# Reshaping a nanobody against a Bacillaceae HTH domain-containing protein

The target was an HTH domain-containing protein from Bacillaceae: MKTLTERERSILFLLRRGKTYQTGKSIAILMGVSPRTIRNDVKALNRVLRNYGAEIVSKRGMGSLALH

The starting binder was a nanobody, numbered sequentially along its chain: QVQLQESGGGLVQAGGSLRLSCAASGTTSSIALAGWYRQAPGKEREFVATIFANGFTRYADSVKGRFTISRDNAKNTVYLQMNSLKPEDTAVYYCAVLIFSGLGTPYWGQGTQVTVSS

Modelled complex:
Amino acid sequence: MKTLTERERSILFLLRRGKTYQTGKSIAILMGVSPRTIRNDVKALNRVLRNYGAEIVSKRGMGSLALH
Amino acid sequence: QVQLQESGGGLVQAGGSLRLSCAASGTTSSIALAGWYRQAPGKEREFVATIFANGFTRYADSVKGRFTISRDNAKNTVYLQMNSLKPEDTAVYYCAVLIFSGLGTPYWGQGTQVTVSS
Repeated sequence: MKTLTERERSILFLLRRGKTYQTGKSIAILMGVSPRTIRNDVKALNRVLRNYGAEIVSKRGMGSLALH
Repeated sequence: QVQLQESGGGLVQAGGSLRLSCAASGTTSSIALAGWYRQAPGKEREFVATIFANGFTRYADSVKGRFTISRDNAKNTVYLQMNSLKPEDTAVYYCAVLIFSGLGTPYWGQGTQVTVSS
């Protein structure tokens, strides 16, 4: 079973607590990484979350991350 | 509306220390993600450090081991302890925060000057 990195756990914590759409750009800016890096983190999270029937989705027209 | 007040900058000799503060007011919501950034004259703004609500921290390589980001949730305040300062650390330092009630757009401070003389 794959273990989430501390970085991945922190991103998931943020998305669960926020309960609103986050822009990947804003998260990337504050973390000092590229928006592509955040998208890759979300992909890695979704590969794990899929085993539990969950996923992080982007809302059309907004660069936002949300956990459903 | 949320306002950020940075403080703690100033003039210091190389090898010295400063502690920056960034206090958020105008909200009762907690800071979800906060960071420090700096911009030297003629250069682009660069990432320094970030801290998550769960305590996870991240630093630029140029400051690791010398700078420590921390937070006081009761005061809605973020700190940057800067030790072993170098002339290369001279810049305007900005804080930025995302709050849980307003996630999606960061709030930025006005900046505080840090000058490190050799």

All structures and binding effects described here were predicted by computation, and none was measured.

## Trial 1: L98I and F100G

In the binder's CDR3 loop, L98 rested against target L30, and F100 against target R17. Per the prediction, L98I with F100G appeared to compromise binding severely.

The variant had no reliable pose from which to read contacts. Losing the phenyl ring may have left a gap, though the change at 98 could also have mattered. The starting design remained the template, the best design so far and the basis for the next trial.

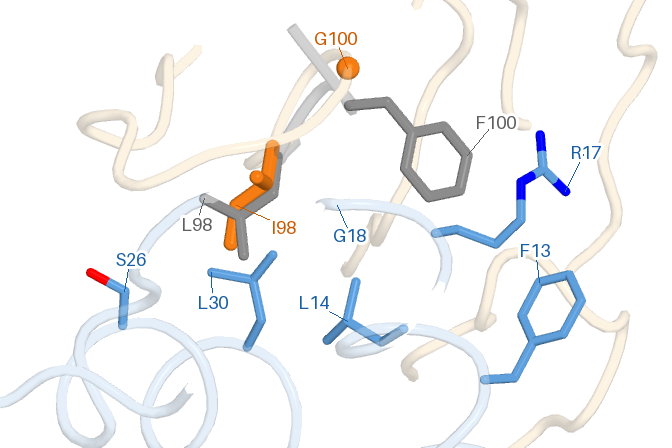
L98I and F100G overlaid on the earlier pose, with old side chains in gray, new ones in orange and target residues, including R17 and L30, in blue. Each close-up shows one of several predicted models, with close polar atoms joined by dashes; some don't hold up in repeat predictions, and the text doesn't count them.

## Trial 2: F56Y

Binder F56, in CDR2, lay against E6, R7 and S10 on a target helix. Once F56Y was introduced, the predicted interaction strengthened.

Tyrosine touched the same residues, so the contacts alone did not explain the gain. Its hydroxyl plausibly suited this polar patch while its ring preserved the packing. F56Y entered the template.

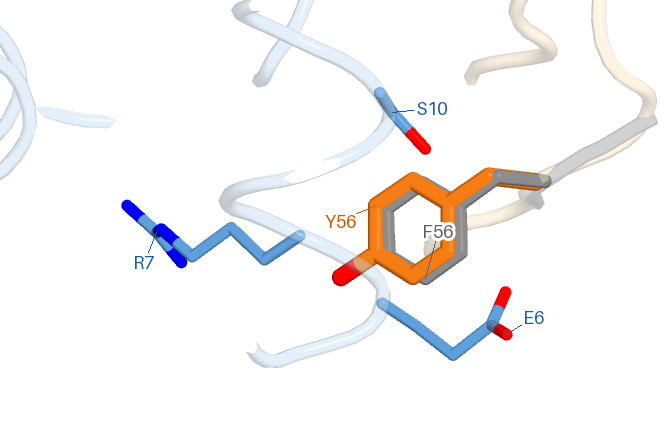
F56Y beside target E6, R7 and S10.

## Trial 3: Y56Q, F100V and L103E

Binder Y56 met target E6, R7 and S10, while in CDR3, F100 met target L14 and R17, and L103 met target Y21 and Q22. The binder received Y56Q, F100V and L103E, and the computed outcome was a steep decline in binding.

No dependable complex emerged. Removing aromatic rings while replacing a leucine with a charged residue probably cost too much packing. The template was kept.

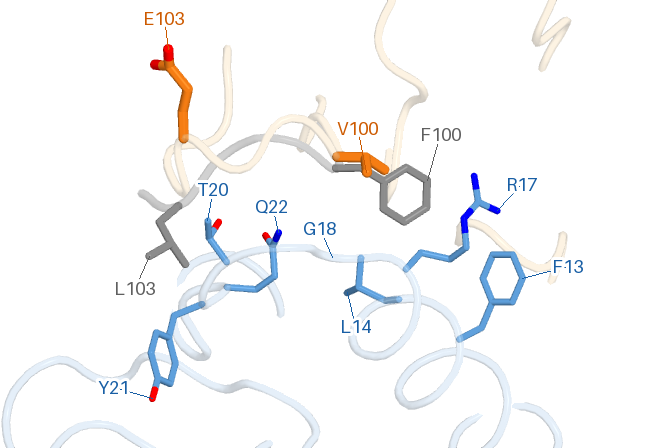
F100V and L103E overlaid on the earlier pose, near target L14, R17, Y21 and Q22.

## Trial 4: Y56H and F100Y

These substitutions exchanged one ring for another at binder Y56, beside target E6, R7 and S10, and at binder F100, beside target L14 and R17. Incorporating Y56H and F100Y was predicted to reduce affinity sharply.

The variant could not be placed with confidence and was dropped. Aromatic character alone was apparently insufficient at one or both sites.

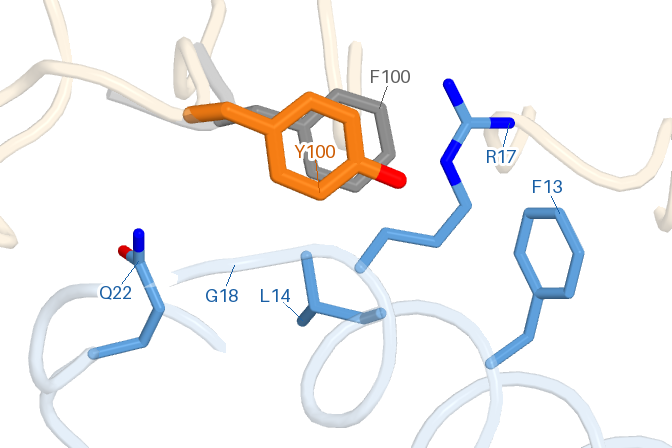
F100Y near target F13, L14 and R17.

## Trial 5: T50S and Y56N

In CDR2, binder T50 hydrogen-bonded to the backbone of target L30 and touched target M31, while Y56 covered target E6, R7 and S10. The T50S and Y56N substitutions greatly compromised modelled affinity.

The new contacts were uncertain. Serine kept a hydroxyl but lacked threonine's methyl group, and asparagine lacked a ring, so reduced packing was a plausible cause. Neither was retained.

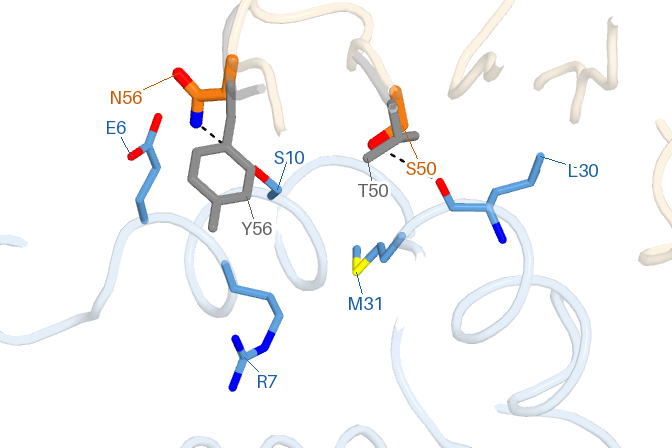
Y56N and T50S with target E6, R7, S10, L30 and M31.

## Trial 6: Y56D and A96V

Binder Y56 lay along target E6, R7 and S10, and the small A96 of CDR3 touched target L30. Together, Y56D and A96V made the binder's predicted binding much worse.

No convincing pose was found. Aspartate may have been repelled by target E6, or valine may have crowded target L30. The template stayed as it was.

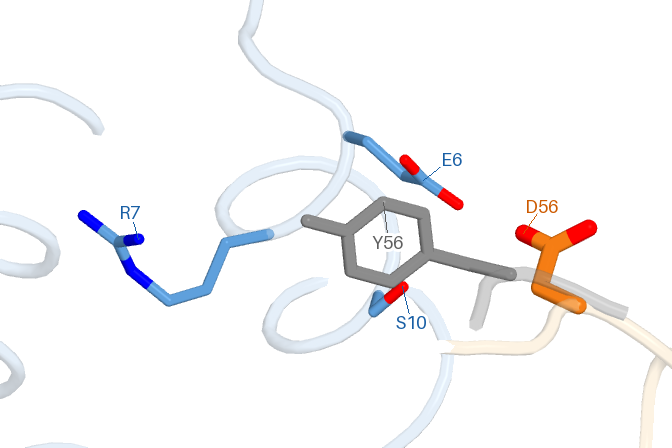
Y56D beside target E6, R7 and S10.

## Trial 7: T50L, F52G and G102R

Binder T50 engaged target L30 and M31, its CDR2 neighbour F52 sat against target S10, I11 and M31, and G102 in CDR3 grazed target Y21. According to the calculation, T50L, F52G and G102R appeared to compromise binding heavily.

The binding geometry was unresolved, and the variant was set aside. Leucine could not supply threonine's side-chain hydrogen bond, and glycine probably left a hollow where the ring had been.

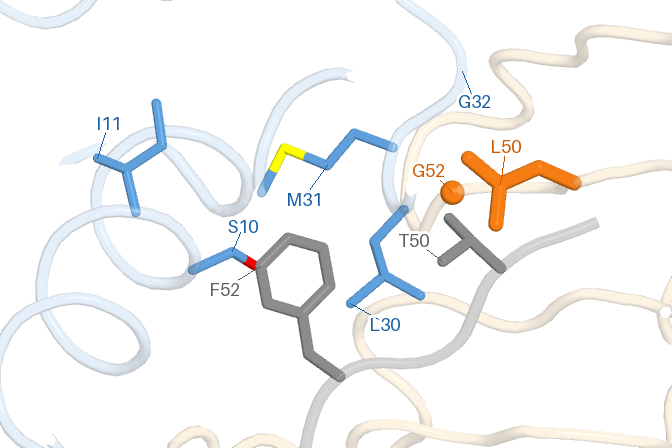
T50L and F52G facing target S10, I11, L30 and M31.

## Trial 8: N54D

Binder N54, in CDR2, hydrogen-bonded to target S10 and leaned on target S10 and F13. Once N54D was introduced, the modelled interaction weakened.

Aspartate kept those contacts, so they did not account for the decline. One possibility was the cost of partly shielding a charge from water beside the target's nonpolar F13. The template kept N54.

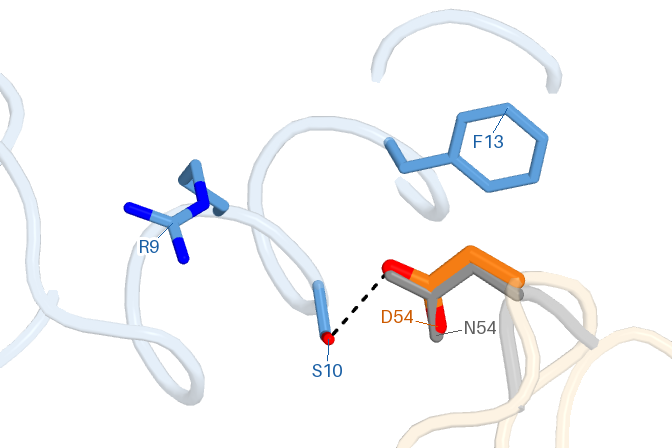
N54D near target R9, S10 and F13.

## Trial 9: N54L and S101N

Binder N54 bridged target S10 and F13, whereas S101 in CDR3 only brushed target T20. The changes were N54L and S101N, and the predicted outcome for binding was an improvement.

L54 touched target F13 without bonding to S10, and N101 had no consistent partner. Binder F52, F100 and L103 gained contacts with target I27, F13 and R17, respectively. Binder Y37 and T50 lost hydrogen bonds to the target backbone at I29 and L30, and T50 also left target M31.

A nonpolar neighbour for target F13 may have outweighed those losses, although neither substitution was tested alone. Both joined the template.

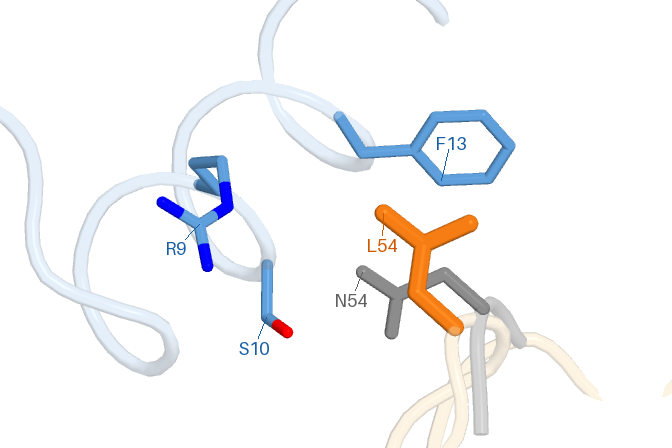
N54L near target R9, S10 and F13.

## Trial 10: F52L, R58Q and G104K

Binder F52 now nestled among target S10, I11, L14, I27 and M31. R58, in CDR2, bonded to the backbone of target M31 but lay near the similarly charged target R7, and the backbone of binder G104 bonded to target S26. Incorporating F52L, R58Q and G104K reduced computed affinity greatly.

L52 reached only target S10 and M31, Q58 bonded to target R7 instead of M31, and K104 skimmed the surface without the S26 bond. Elsewhere, binder T50 and L98 gained contacts while L33 and L103 lost some. Poorer filling around position 52 and the lost bonds probably outweighed the gains. The template was unchanged.

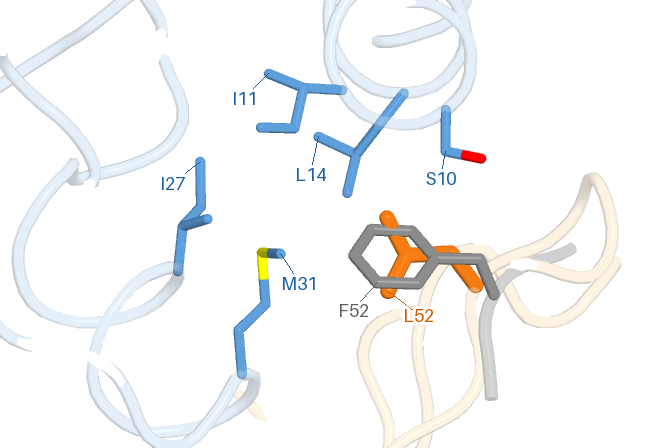
F52L among target S10, I11, L14, I27 and M31.

## Trial 11: L98E and G104R

Binder L98 and G104 both met target S26, through packing and a backbone hydrogen bond, respectively. The L98E and G104R substitutions severely compromised predicted affinity.

The variant had no trustworthy pose and was discarded. Long, charged side chains may have been hard to accommodate where CDR3 approached the target helix.

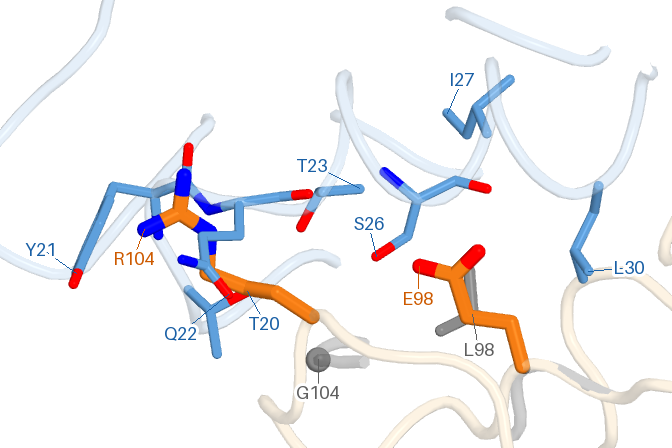
G104R and L98E overlaid on the earlier pose, near target T23, S26 and L30.

## Trial 12: A96S and P106F

In CDR3, binder A96 lightly touched target L30, and P106 rested on target S26 and L30. A96S with P106F made the binder bind far worse in the prediction.

Its placement was uncertain. Replacing proline may have loosened the loop or added too much bulk, while serine brought polarity near a leucine. Neither was carried forward.

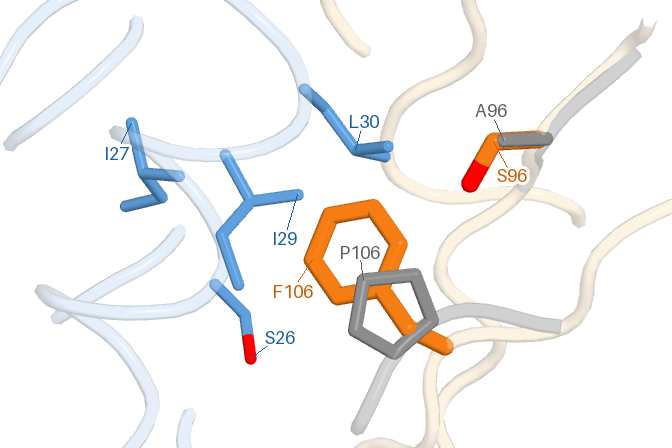
P106F and A96S overlaid on the earlier pose, beside target S26, I29 and L30.

## Trial 13: F52P and G104D

Binder F52 filled the largely nonpolar patch around target I11, L14, I27 and M31, and G104 bonded to target S26. Per the prediction, F52P with G104D appeared to compromise binding badly.

No clear pose resulted. Proline may have distorted CDR2 as well as removing the ring, and aspartate may have restricted CDR3. The template stood.

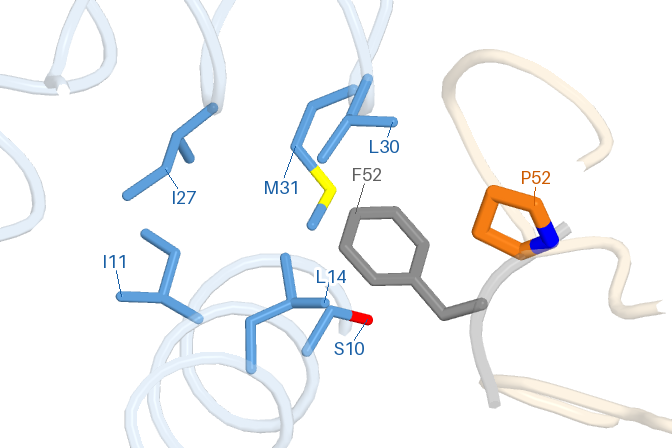
F52P among target I11, L14, I27 and M31.

## Trial 14: L33Y and Y56D

Binder L33, in CDR1, contacted target L14, I27 and L30, while Y56 touched target E6 and R7. Once L33Y and Y56D were introduced, the computed interaction weakened drastically.

Contacts could not be assigned reliably. Tyrosine may have overfilled the nonpolar site, but Y56D had also featured in an earlier large decline and might have sufficed alone. Both were dropped.

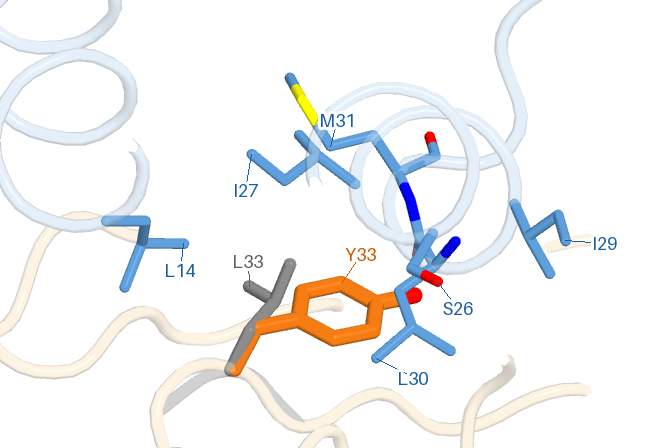
L33Y overlaid on the earlier pose, near target L14, I27 and L30.

## Trial 15: L103F and G104V

Binder L103 lay against target R17, G18 and T23, and the backbones of L103 and G104 bonded to target T23 and S26, respectively. The binder received L103F and G104V, and the modelled outcome was a large decline in binding.

No credible complex was obtained. The added bulk possibly kept the loop's backbone from approaching the target. The template was retained.

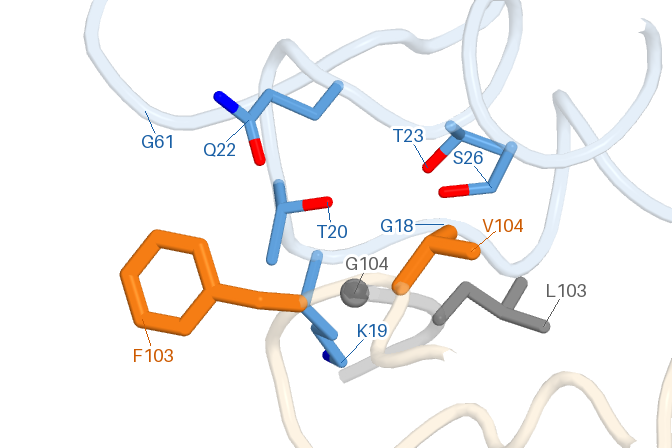
L103F and G104V overlaid on the earlier pose, near target G18, T23 and S26.

## Trial 16: L33M, A53Y and G102N

Binder L33 touched target L14, I27 and L30, A53 in CDR2 scarcely reached target F13, and G102 had no lasting contact. Incorporating L33M, A53Y and G102N was predicted to boost affinity.

M33 kept leucine's partners and added target M31, Y53 settled against target F13, and N102 remained unengaged. Binder Y37 gained hydrogen bonds to the target backbone at I29 and G32, and T50 regained its bond to target L30. Binder L103 lost its contact with target G18 and its bond to target T23.

Flexible methionine and the added ring probably covered the nonpolar surface more fully, though their contributions could not be separated. All three substitutions entered the template.

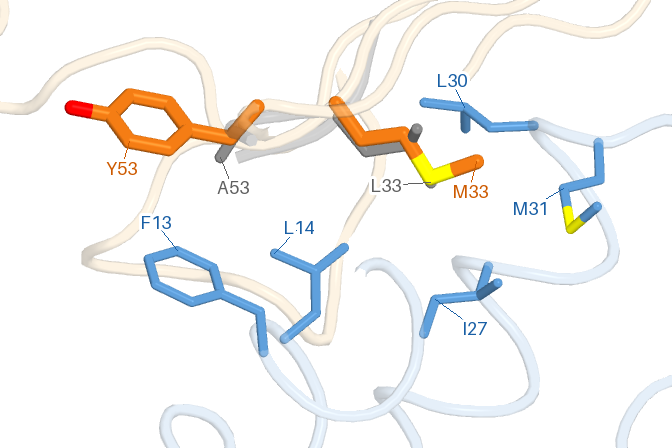
L33M and A53Y with target F13, L14, I27, L30 and M31.

## Trial 17: R58Y

Binder R58 bonded to the backbone of target M31 while sitting near the positive charge of target R7. The R58Y substitution left predicted affinity about the same.

Tyrosine lay against target M31 and V33 instead. New packing and relief from repulsion may have balanced the lost hydrogen bond. The template kept R58.

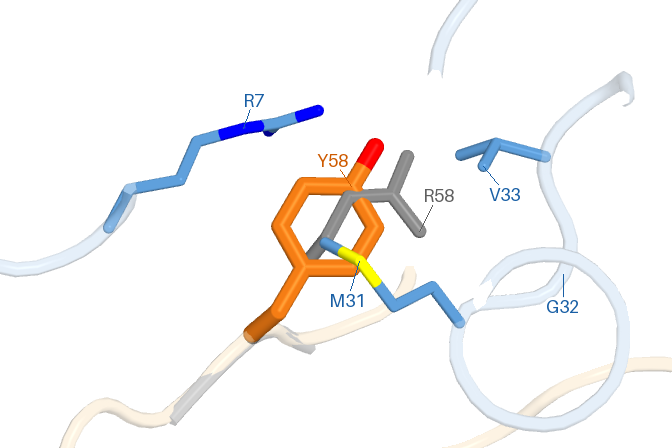
R58Y near target R7, M31 and V33.

## Trial 18: Y56S

The ring of binder Y56 rested on target E6 and R7. Y56S made the binder's expected binding much worse.

Serine touched only target E6. Binder Y37 also lost its bonds to the target backbone at I29 and G32, and binder F52 lost target I27, suggesting that the ring helped seat the wider interface. Y56 was retained.

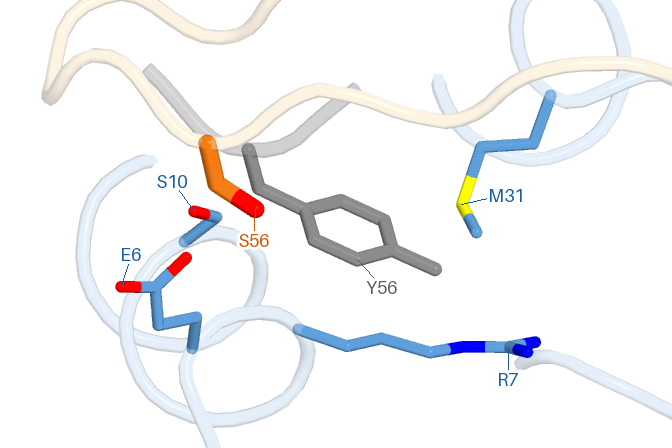
Y56S near target E6, R7 and S10.

## The resulting design

The best design carried L33M, A53Y, N54L, F56Y, S101N and G102N. It was predicted to bind far better than the starting nanobody, with moderate confidence in the modelled interface.

Its sequence was: QVQLQESGGGLVQAGGSLRLSCAASGTTSSIAMAGWYRQAPGKEREFVATIFYLGYTRYADSVKGRFTISRDNAKNTVYLQMNSLKPEDTAVYYCAVLIFNNLGTPYWGQGTQVTVSS

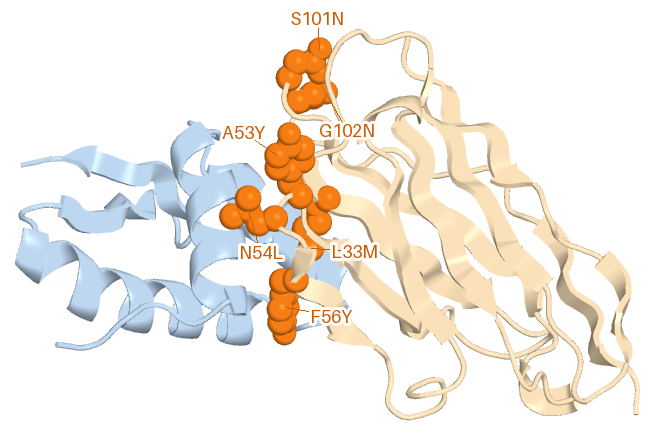
The whole final complex, with the target in pale blue, the binder in pale orange and side chains that differ from the start as orange spheres.

## What this target wants from a binder

The predictions favored nonpolar coverage of the target's helices. Binder M33 and F52 shared target L14, I27 and M31, while binder Y53, L54 and F100 gathered around target F13. At binder position 56, tyrosine was preferred to phenylalanine and strongly preferred to serine. Position 58 accepted arginine or tyrosine.

Around this core, the favored design used the hydroxyl-bearing Y37 and T50 to bond to the target backbone, with framework F47 against target M31 and G32. Its CDR3 kept A96, L98, L103, G104 and P106 along the helix bearing target S26 and L30.

The predictions argued against aspartate at binder position 54 and small polar residues at 56. They also disfavored every variant that replaced binder T50, F52, F100 or G104, although those substitutions always came with others. The safest reading was to preserve the aromatic rings and backbone hydrogen bonds, and to avoid added bulk or charge where CDR3 lay closest to the target.